The target is mitochondrial 5-demethoxyubiquinone hydroxylase from Basidiomycota.

Target sequence: MIARAKARLLLGARLPVFGRQARTQGKGVTSLASSAYSADDTAPSVEINSASTTAASTPKLGTASTPYLSAHDRLLLSQMLRVDHAGEVAANTIYEAQADVFRRLGDFQTEQLMLEMWVTEKKHLRVVTDILRQHRVTPSKLLPVWSAAGSLLGGVTALLGKEAAMACTEAVETVIGEHYDDQLDHLSSLVDQNDAGSRDTGFPHEGVDPSLPLLSSVIKEFRDDELEHLDTAVEHDAQQAPAHALLSAVVGWGCRAAIQVAGRY

Starting nanobody, numbered sequentially along the chain: EVQLVESGGGLVQPGGSLRLSCAASGFTLSVYDMSWVRQAPGKGLEWVSYIYANSSETNYADSVKGRFTISRDNSKNTLYLQMNSLRAEDTASYYCARIRIFTRTADVWGQGTLVTVSS

Predicted starting complex, target first:
Amino acid sequence: MIARAKARLLLGARLPVFGRQARTQGKGVTSLASSAYSADDTAPSVEINSASTTAASTPKLGTASTPYLSAHDRLLLSQMLRVDHAGEVAANTIYEAQADVFRRLGDFQTEQLMLEMWVTEKKHLRVVTDILRQHRVTPSKLLPVWSAAGSLLGGVTALLGKEAAMACTEAVETVIGEHYDDQLDHLSSLVDQNDAGSRDTGFPHEGVDPSLPLLSSVIKEFRDDELEHLDTAVEHDAQQAPAHALLSAVVGWGCRAAIQVAGRY
Amino acid sequence: EVQLVESGGGLVQPGGSLRLSCAASGFTLSVYDMSWVRQAPGKGLEWVSYIYANSSETNYADSVKGRFTISRDNSKNTLYLQMNSLRAEDTASYYCARIRIFTRTADVWGQGTLVTVSS
């Protein structure tokens, strides 16, 4: 509470340079959280993050949705997931367009970099699509717009050069990563409310939605992947792009506006 | 309700040692970068130390390197600052802060704990 005023005083404060370069974390491990969700409404097998729920217990089978959330909280969750899906559609089209441009220009080194980052976003899109189905969330009505915007942004920034493409990645990943961090706070709140509601039923563990901690783990995995892409963009001279401040502001504002629209439509 | 609560401050003689604690609630401490920041009387905020998410990698301001150690215990959801060889200029209110890594801003602060180094 008092901390909010002091948090604003740290804007522009010198924080240490973050030593997260060359992190190879989680490529094998991240598939465990993702594979806990299935495309069907069948019970998933769950061995997420090896964090023990108890020493000998298995997670509760058959809960791919949130039967114990209030209607209000389920609506908020649906809006979150719709935004995530739209964002991953756009991310896929950005990298696809960037890779295509660099291939046509004969810059195969940069093409390969785009293809490597795109592999991660393909996984994200597949996983979030399955999550939408399991939670019965309708995708954004504006998916063709998000697709077209992504292809345009990716194509134009790649035509402006490697540094502009990396600056695009930096700006997008900053906004999306912040968005995932906000979602983790919201999910933590939902988990806490869900646990409190369970005690009110008079039956231990009844009314708990095990899909909420699972979803939180998946969103953390996506957030950590976006941080890796951000670090890659900075390492490949994103901040040397011509008019970097303007490009970052335009792309960042555009992404924030798109997030607001995608949640509603 | 995201909260940070510092404790362990007090009066200590120069050359002494003190260990500050910061209990986190409403979020998982290991997911975020965390920092200690201090404010001397009548002065601005100065970062002291930093610990990275999902890692034991740390960083320190030059003024405290070799004397202060940041750590965390994820099982207790608690951040620590071990302060050794304390000096009068270390007198300040010490805050722990949660860091939004994508924007490099602190979004949650504790209320602070006062450390006074005086003979």

All structures and changes in binding described here are computed predictions, not measurements.

## Positions 26 and 54

What happens when the binder's Gly26 goes to Asp in CDR1 and Asn54 to Ile in CDR2?

The mutant scores below the starting design, which remains the incumbent, the best design so far. The mutations add a charge to one loop and a hydrophobic group to another, but neither design docks reliably enough for contacts to explain the loss.

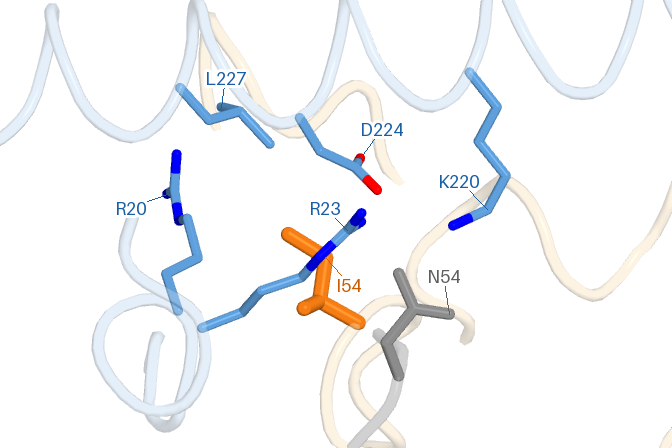
Asn54 to Ile with the target's Arg23, Lys220 and Asp224, showing the old side chain in gray, the new in orange and target residues in blue. Only one of the repeated predictions is pictured each time, with dashes for its possible hydrogen bonds; the text counts only contacts that most of the models share.

## Positions 102 and 105

How does the binder fare with Phe102 to Leu and Thr105 to Met, both in CDR3?

The pair is predicted to diminish binding and is dropped. An aromatic ring and a hydroxyl give way to flexible nonpolar groups, but the binder's placement is still uncertain, so the cause is unclear.

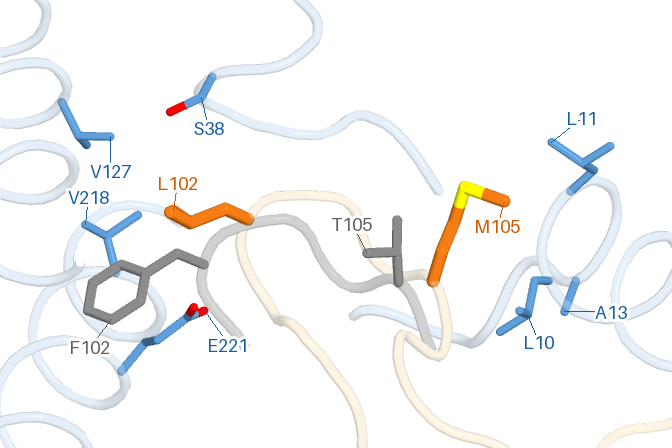
Phe102 to Leu and Thr105 to Met, with the old binder laid onto the new pose and the target's Leu10, Leu11 and Val218 drawn.

## Positions 101 and 104

What about Ile101 to Ala and Arg104 to Leu in the same loop?

This is a predicted gain, and the mutant becomes the incumbent. A well-defined pose emerges: Ala101 rests against the target's Leu227 and makes a backbone hydrogen bond to Arg20, while Leu104 meets the target's Gly12 and Arg20. Less bulk at 101 may let the backbone approach, and losing the charge at 104 may ease repulsion from Arg20, though neither mutation is tested alone.

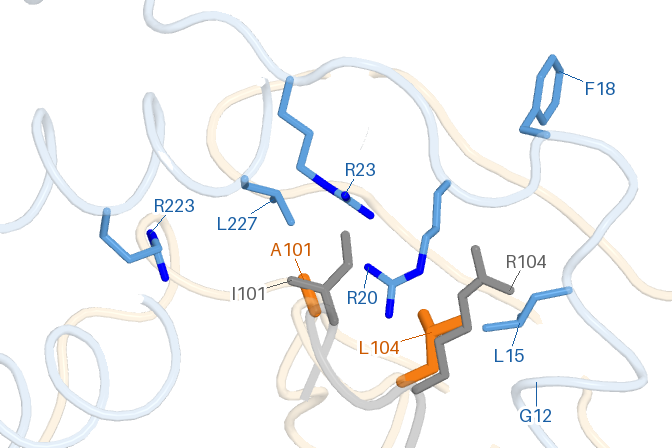
Ile101 to Ala and Arg104 to Leu with the target's Gly12, Arg20 and Leu227.

## Positions 102 and 104

Where do Phe102 to Gln and Leu104 to Gly take the binder?

They bring a large predicted loss, and the incumbent stays. Phe102 had nestled among the target's helical residues Glu173, Thr174, Gly177, Arg223, Glu226 and Leu227, with Leu104 against Gly12 and Arg20. The mutant has no reliable placement, perhaps because a polar amide and a flexible glycine cannot replace that nonpolar surface.

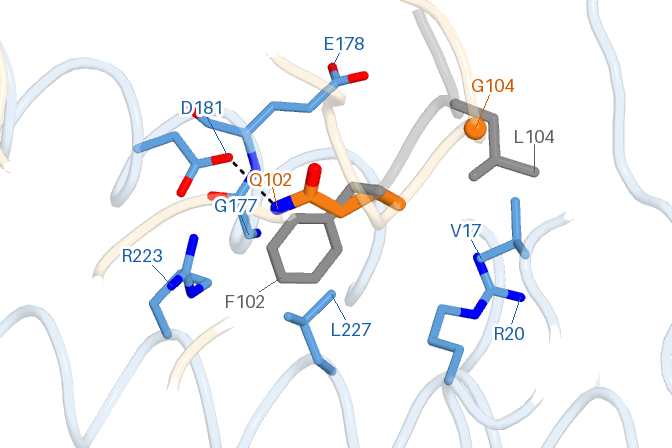
Phe102 to Gln and Leu104 to Gly with the target's Arg20, Gly177 and Leu227.

## Positions 33 and 102

What follows from Asp33 to Trp in CDR1, together with Phe102 to Leu?

The mutant scores far below the incumbent and is set aside. The binder's Asp33 had formed a salt bridge with the target's Arg23, which tryptophan cannot do, and leucine offers the helices less surface than phenylalanine. Either change could be why the pose becomes uncertain.

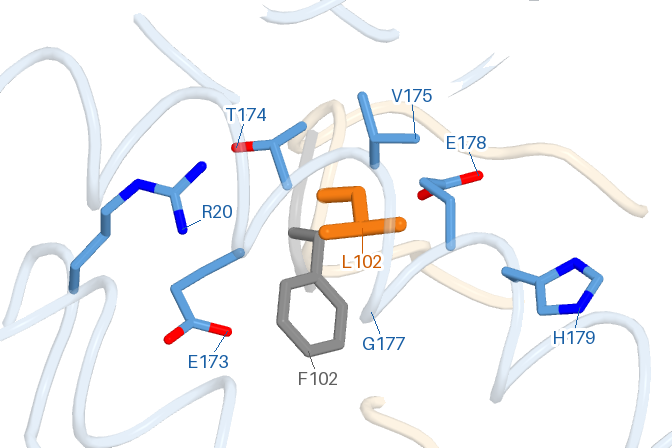
Phe102 to Leu, with the mutant laid onto the earlier pose beside the target's Glu173, Thr174 and Gly177.

## Positions 32 and 57

How much do Tyr32 to Phe in CDR1 and Glu57 to Ser in CDR2 matter?

They are predicted to boost binding greatly, and both are carried forward. Tyr32 had hydrogen-bonded to the target's Asp185 and the backbone of Asp181. Phe32 gives up those bonds but still lies against Asp181, which gains a salt bridge with the binder's Arg100. Removing the hydroxyl may make room for that pairing. Ser57 only grazes the target's Ala22, where Glu57 had no lasting contact, but shedding its charge could also contribute.

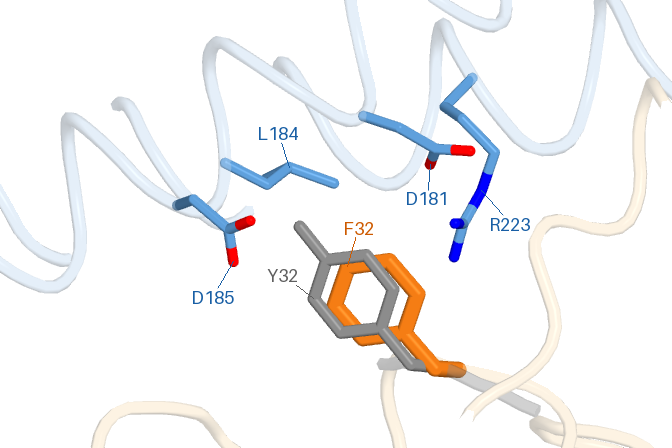
Tyr32 to Phe with the target's Asp181, Leu184, Asp185 and Arg223.

## Positions 50 and 52

What is the effect of Tyr50 to Asn and Tyr52 to Ile in CDR2?

The mutant scores about level with the incumbent, which is retained. Binder position 50 trades the target's Leu15 for Phe18, while position 52 keeps Arg23 but loses Phe18 and Gly19, including a hydrogen bond to the latter's backbone. The pose shifts, Phe102 gains a backbone hydrogen bond to the target's Arg20, and the binder's Asp107 no longer sits near the like-charged Asp185. These changes may offset the lost contacts.

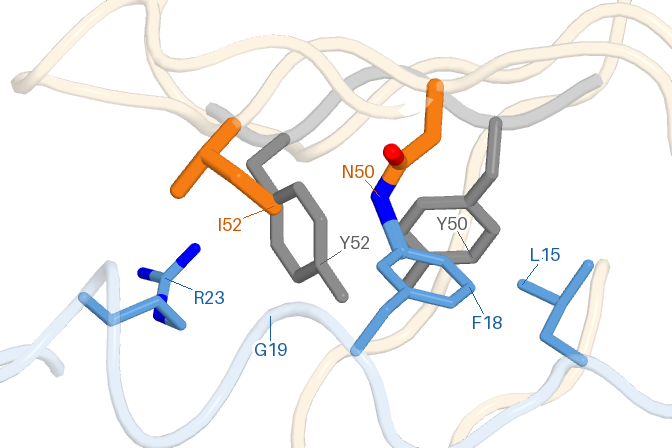
Tyr50 to Asn and Tyr52 to Ile with the target's Leu15, Phe18, Gly19 and Arg23.

## Positions 28 and 31

How does CDR1 respond to Thr28 to Leu and Val31 to Ala?

The result is a predicted loss, so the incumbent holds. Ala31 preserves the backbone hydrogen bond to the target's Arg223 but loses valine's contact with Lys220. Leu28 just brushes the target's Ser188, where threonine had no steady partner, and that probably does not make up for the smaller side chain at 31.

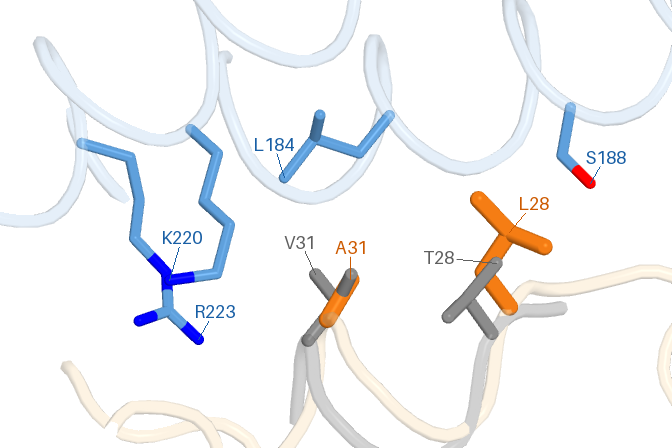
Thr28 to Leu and Val31 to Ala with the target's Ser188, Lys220 and Arg223.

## Positions 32 and 102

What if the binder takes Phe32 back to Tyr and Phe102 to His?

This mutant scores below the incumbent and is not kept. Tyr32 recovers its hydrogen bonds. His102 makes backbone-mediated hydrogen bonds with the target's Arg20 and Leu227 and reaches Leu230, but loses Glu173, Asp181 and Glu226. Meanwhile, the binder's Arg100 loses its salt bridges to Glu178 and Asp181, which suggests that the extra hydrogen bonds are a poor exchange for those charge pairs.

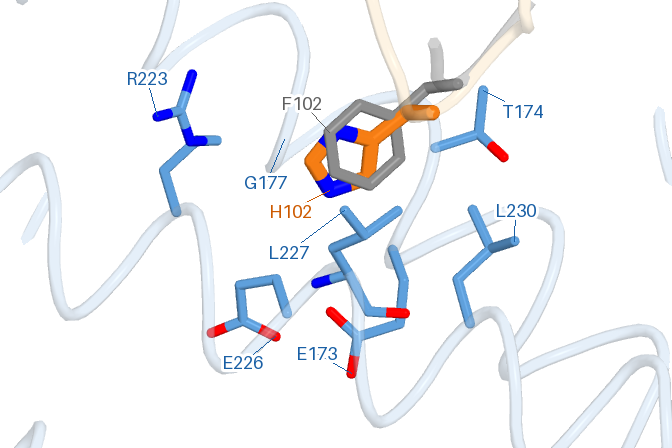
Phe102 to His with the target's Thr174, Gly177, Arg223, Leu227 and Leu230.

## Positions 32 and 100

And if Phe32 to Tyr is paired with Arg100 to Thr in CDR3?

Predicted binding diminishes sharply, leaving the incumbent in place. Arg100 had formed salt bridges with the target's Glu178, Asp181 and Asp182. Short, neutral threonine cannot do so, a plausible reason why the mutant finds no dependable pose, although Tyr32 may share responsibility.

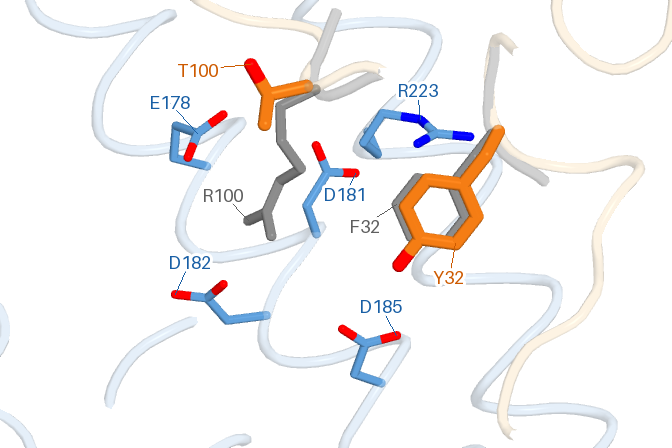
Arg100 to Thr and Phe32 to Tyr, with the mutant laid onto the earlier pose beside the target's Glu178, Asp181 and Asp182.

## Positions 54 and 98

What comes of Asn54 to Gly in CDR2 with Arg98 to Asn in CDR3?

A large predicted loss follows, and both are discarded. Asn54 had hydrogen-bonded to the target's Lys220 and Asp224, and Arg98 had formed a salt bridge with Asp185. Glycine has no side chain and asparagine no charge, so losing those links may be what leaves the placement unresolved.

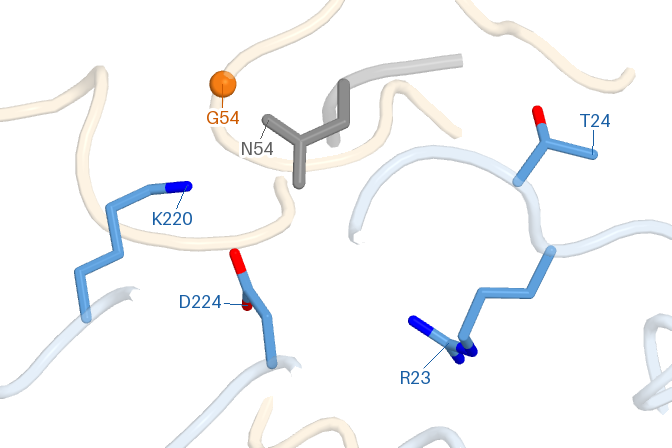
Asn54 to Gly with the target's Arg23, Lys220 and Asp224.

## Positions 101 and 104 again

How does CDR3 take Ala101 to Phe and Leu104 to Phe?

The mutant scores far below the incumbent and goes no further. Ala101 had sat against the target's Leu227, and Leu104 against Leu15. With two rings in their place, the binder no longer docks convincingly. Crowding is a reasonable guess, particularly as the designs with Ile101 also lack a clear pose.

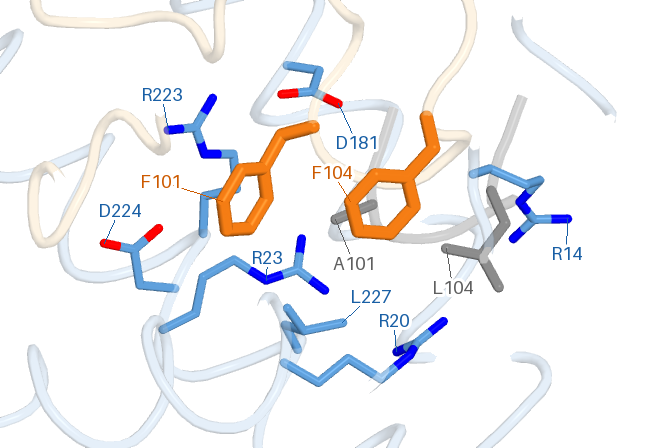
Ala101 to Phe and Leu104 to Phe with the target's Arg14, Arg20 and Leu227.

## Positions 31 and 104

What do Val31 to Leu and Leu104 to Gly do to the binder?

They are predicted to diminish binding greatly, and the incumbent stands. Leu31 keeps valine's contacts with the target's Lys220 and Arg223, but Gly104 scarcely reaches Leu15. The target's Asp181 also loses its contact with Phe32 and its salt bridge with Arg100. A looser CDR3 or extra bulk in CDR1 could be disturbing these neighbors.

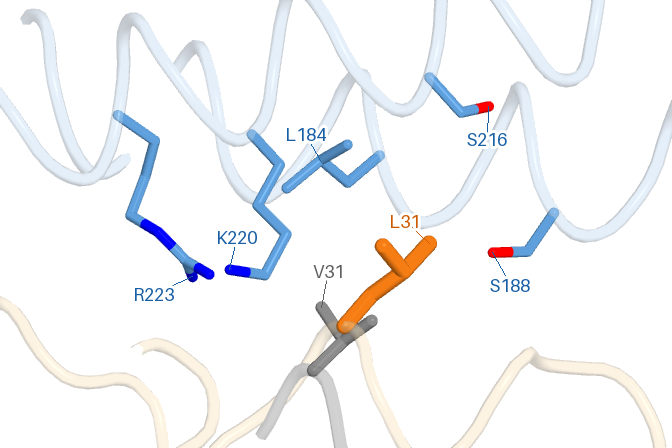
Val31 to Leu with the target's Leu184, Lys220 and Arg223.

## Positions 28, 29 and 30

What happens with Thr28 to Leu, Leu29 to Phe and Ser30 to Asn, side by side in CDR1?

The mutant scores above the incumbent and replaces it. Unlike threonine, Leu28 settles against the target's Leu184 and Ser188, and the binder's Val31 adds close contact with Arg223. Position 29 still has no steady target partner, and position 30 still only skims Lys220. Better nonpolar contact around Leu28 and Val31 is the likeliest explanation, but the three mutations are not tested separately.

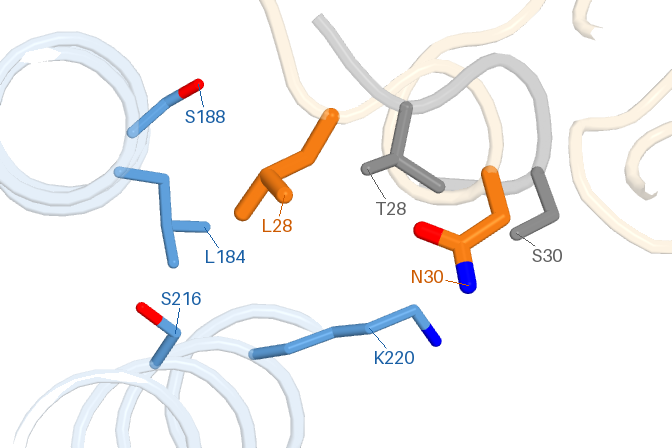
Thr28 to Leu and Ser30 to Asn with the target's Leu184, Ser188 and Lys220.

## Positions 32 and 106

How do Phe32 to Gln in CDR1 and Ala106 to Tyr in CDR3 turn out?

They give a large predicted loss and are not adopted. Gln32 hydrogen-bonds to the target's Asp181 in place of the ring contact, and Tyr106 leans on Leu10, where alanine had only grazed Ala7. Despite some added contacts elsewhere, the binder's Arg100 loses its salt bridge to Asp181, and Tyr52 and Ala101 lose their hydrogen bonds to the target's Arg20. Those losses appear to outweigh the additions.

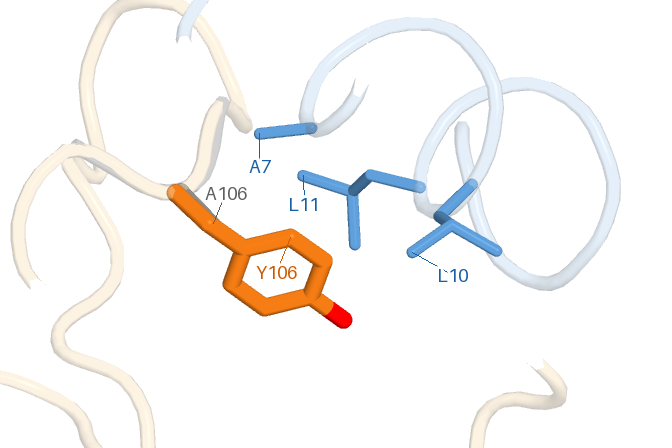
Ala106 to Tyr with the target's Ala7, Leu10 and Leu11.

## What the target wants

Which design comes out best?

It combines Thr28 to Leu, Leu29 to Phe, Ser30 to Asn, Tyr32 to Phe, Glu57 to Ser, Ile101 to Ala and Arg104 to Leu. It scores far above the start and has a confidently predicted interface.

Final sequence: EVQLVESGGGLVQPGGSLRLSCAASGFLFNVFDMSWVRQAPGKGLEWVSYIYANSSSTNYADSVKGRFTISRDNSKNTLYLQMNSLRAEDTASYYCARIRAFTLTADVWGQGTLVTVSS

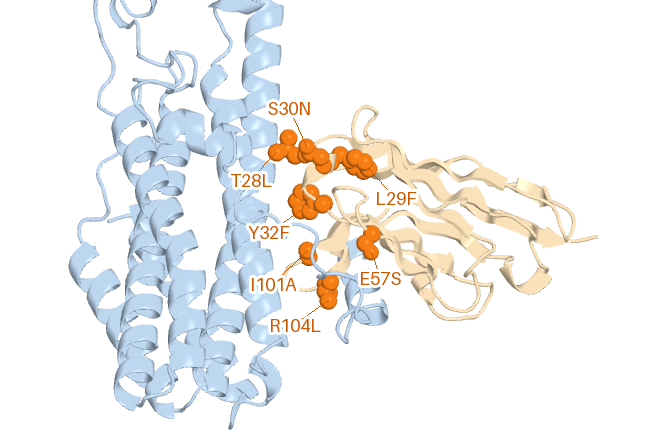
The final complex, with the target in pale blue, the binder in pale orange and side chains that differ from the start as orange spheres.

What do the predictions favor in a binder?

They favor complementary charges: Arg100 facing the target's Glu178, Asp181 and Asp182, Arg98 facing Asp185, and Asp33 facing Arg23. The bridge from Arg100 to Asp181 appears with a large predicted gain and disappears in several losses.

They also favor nonpolar side chains of the right size: Phe102 against the target's helices, Phe32 beside Asp181, small Ala101 at Leu227, Leu104 at Arg14 and Leu15, and Leu28 and Val31 around Leu184. The binder's Tyr50 and Tyr52 meet the target loop from Leu15 to Arg23, though they can be replaced together with little predicted change. Trp47 and Asn59 add contacts with the target's Phe18, while framework residues Leu45 and Trp109 meet its N-terminal helix.

The predictions argue against removing the paired charges, placing polar groups at 32 or 102, shrinking 102 to leucine or 104 to glycine, and putting rings at both 101 and 104. Since every mutant changes more than one residue, each preference for a single position remains an inference.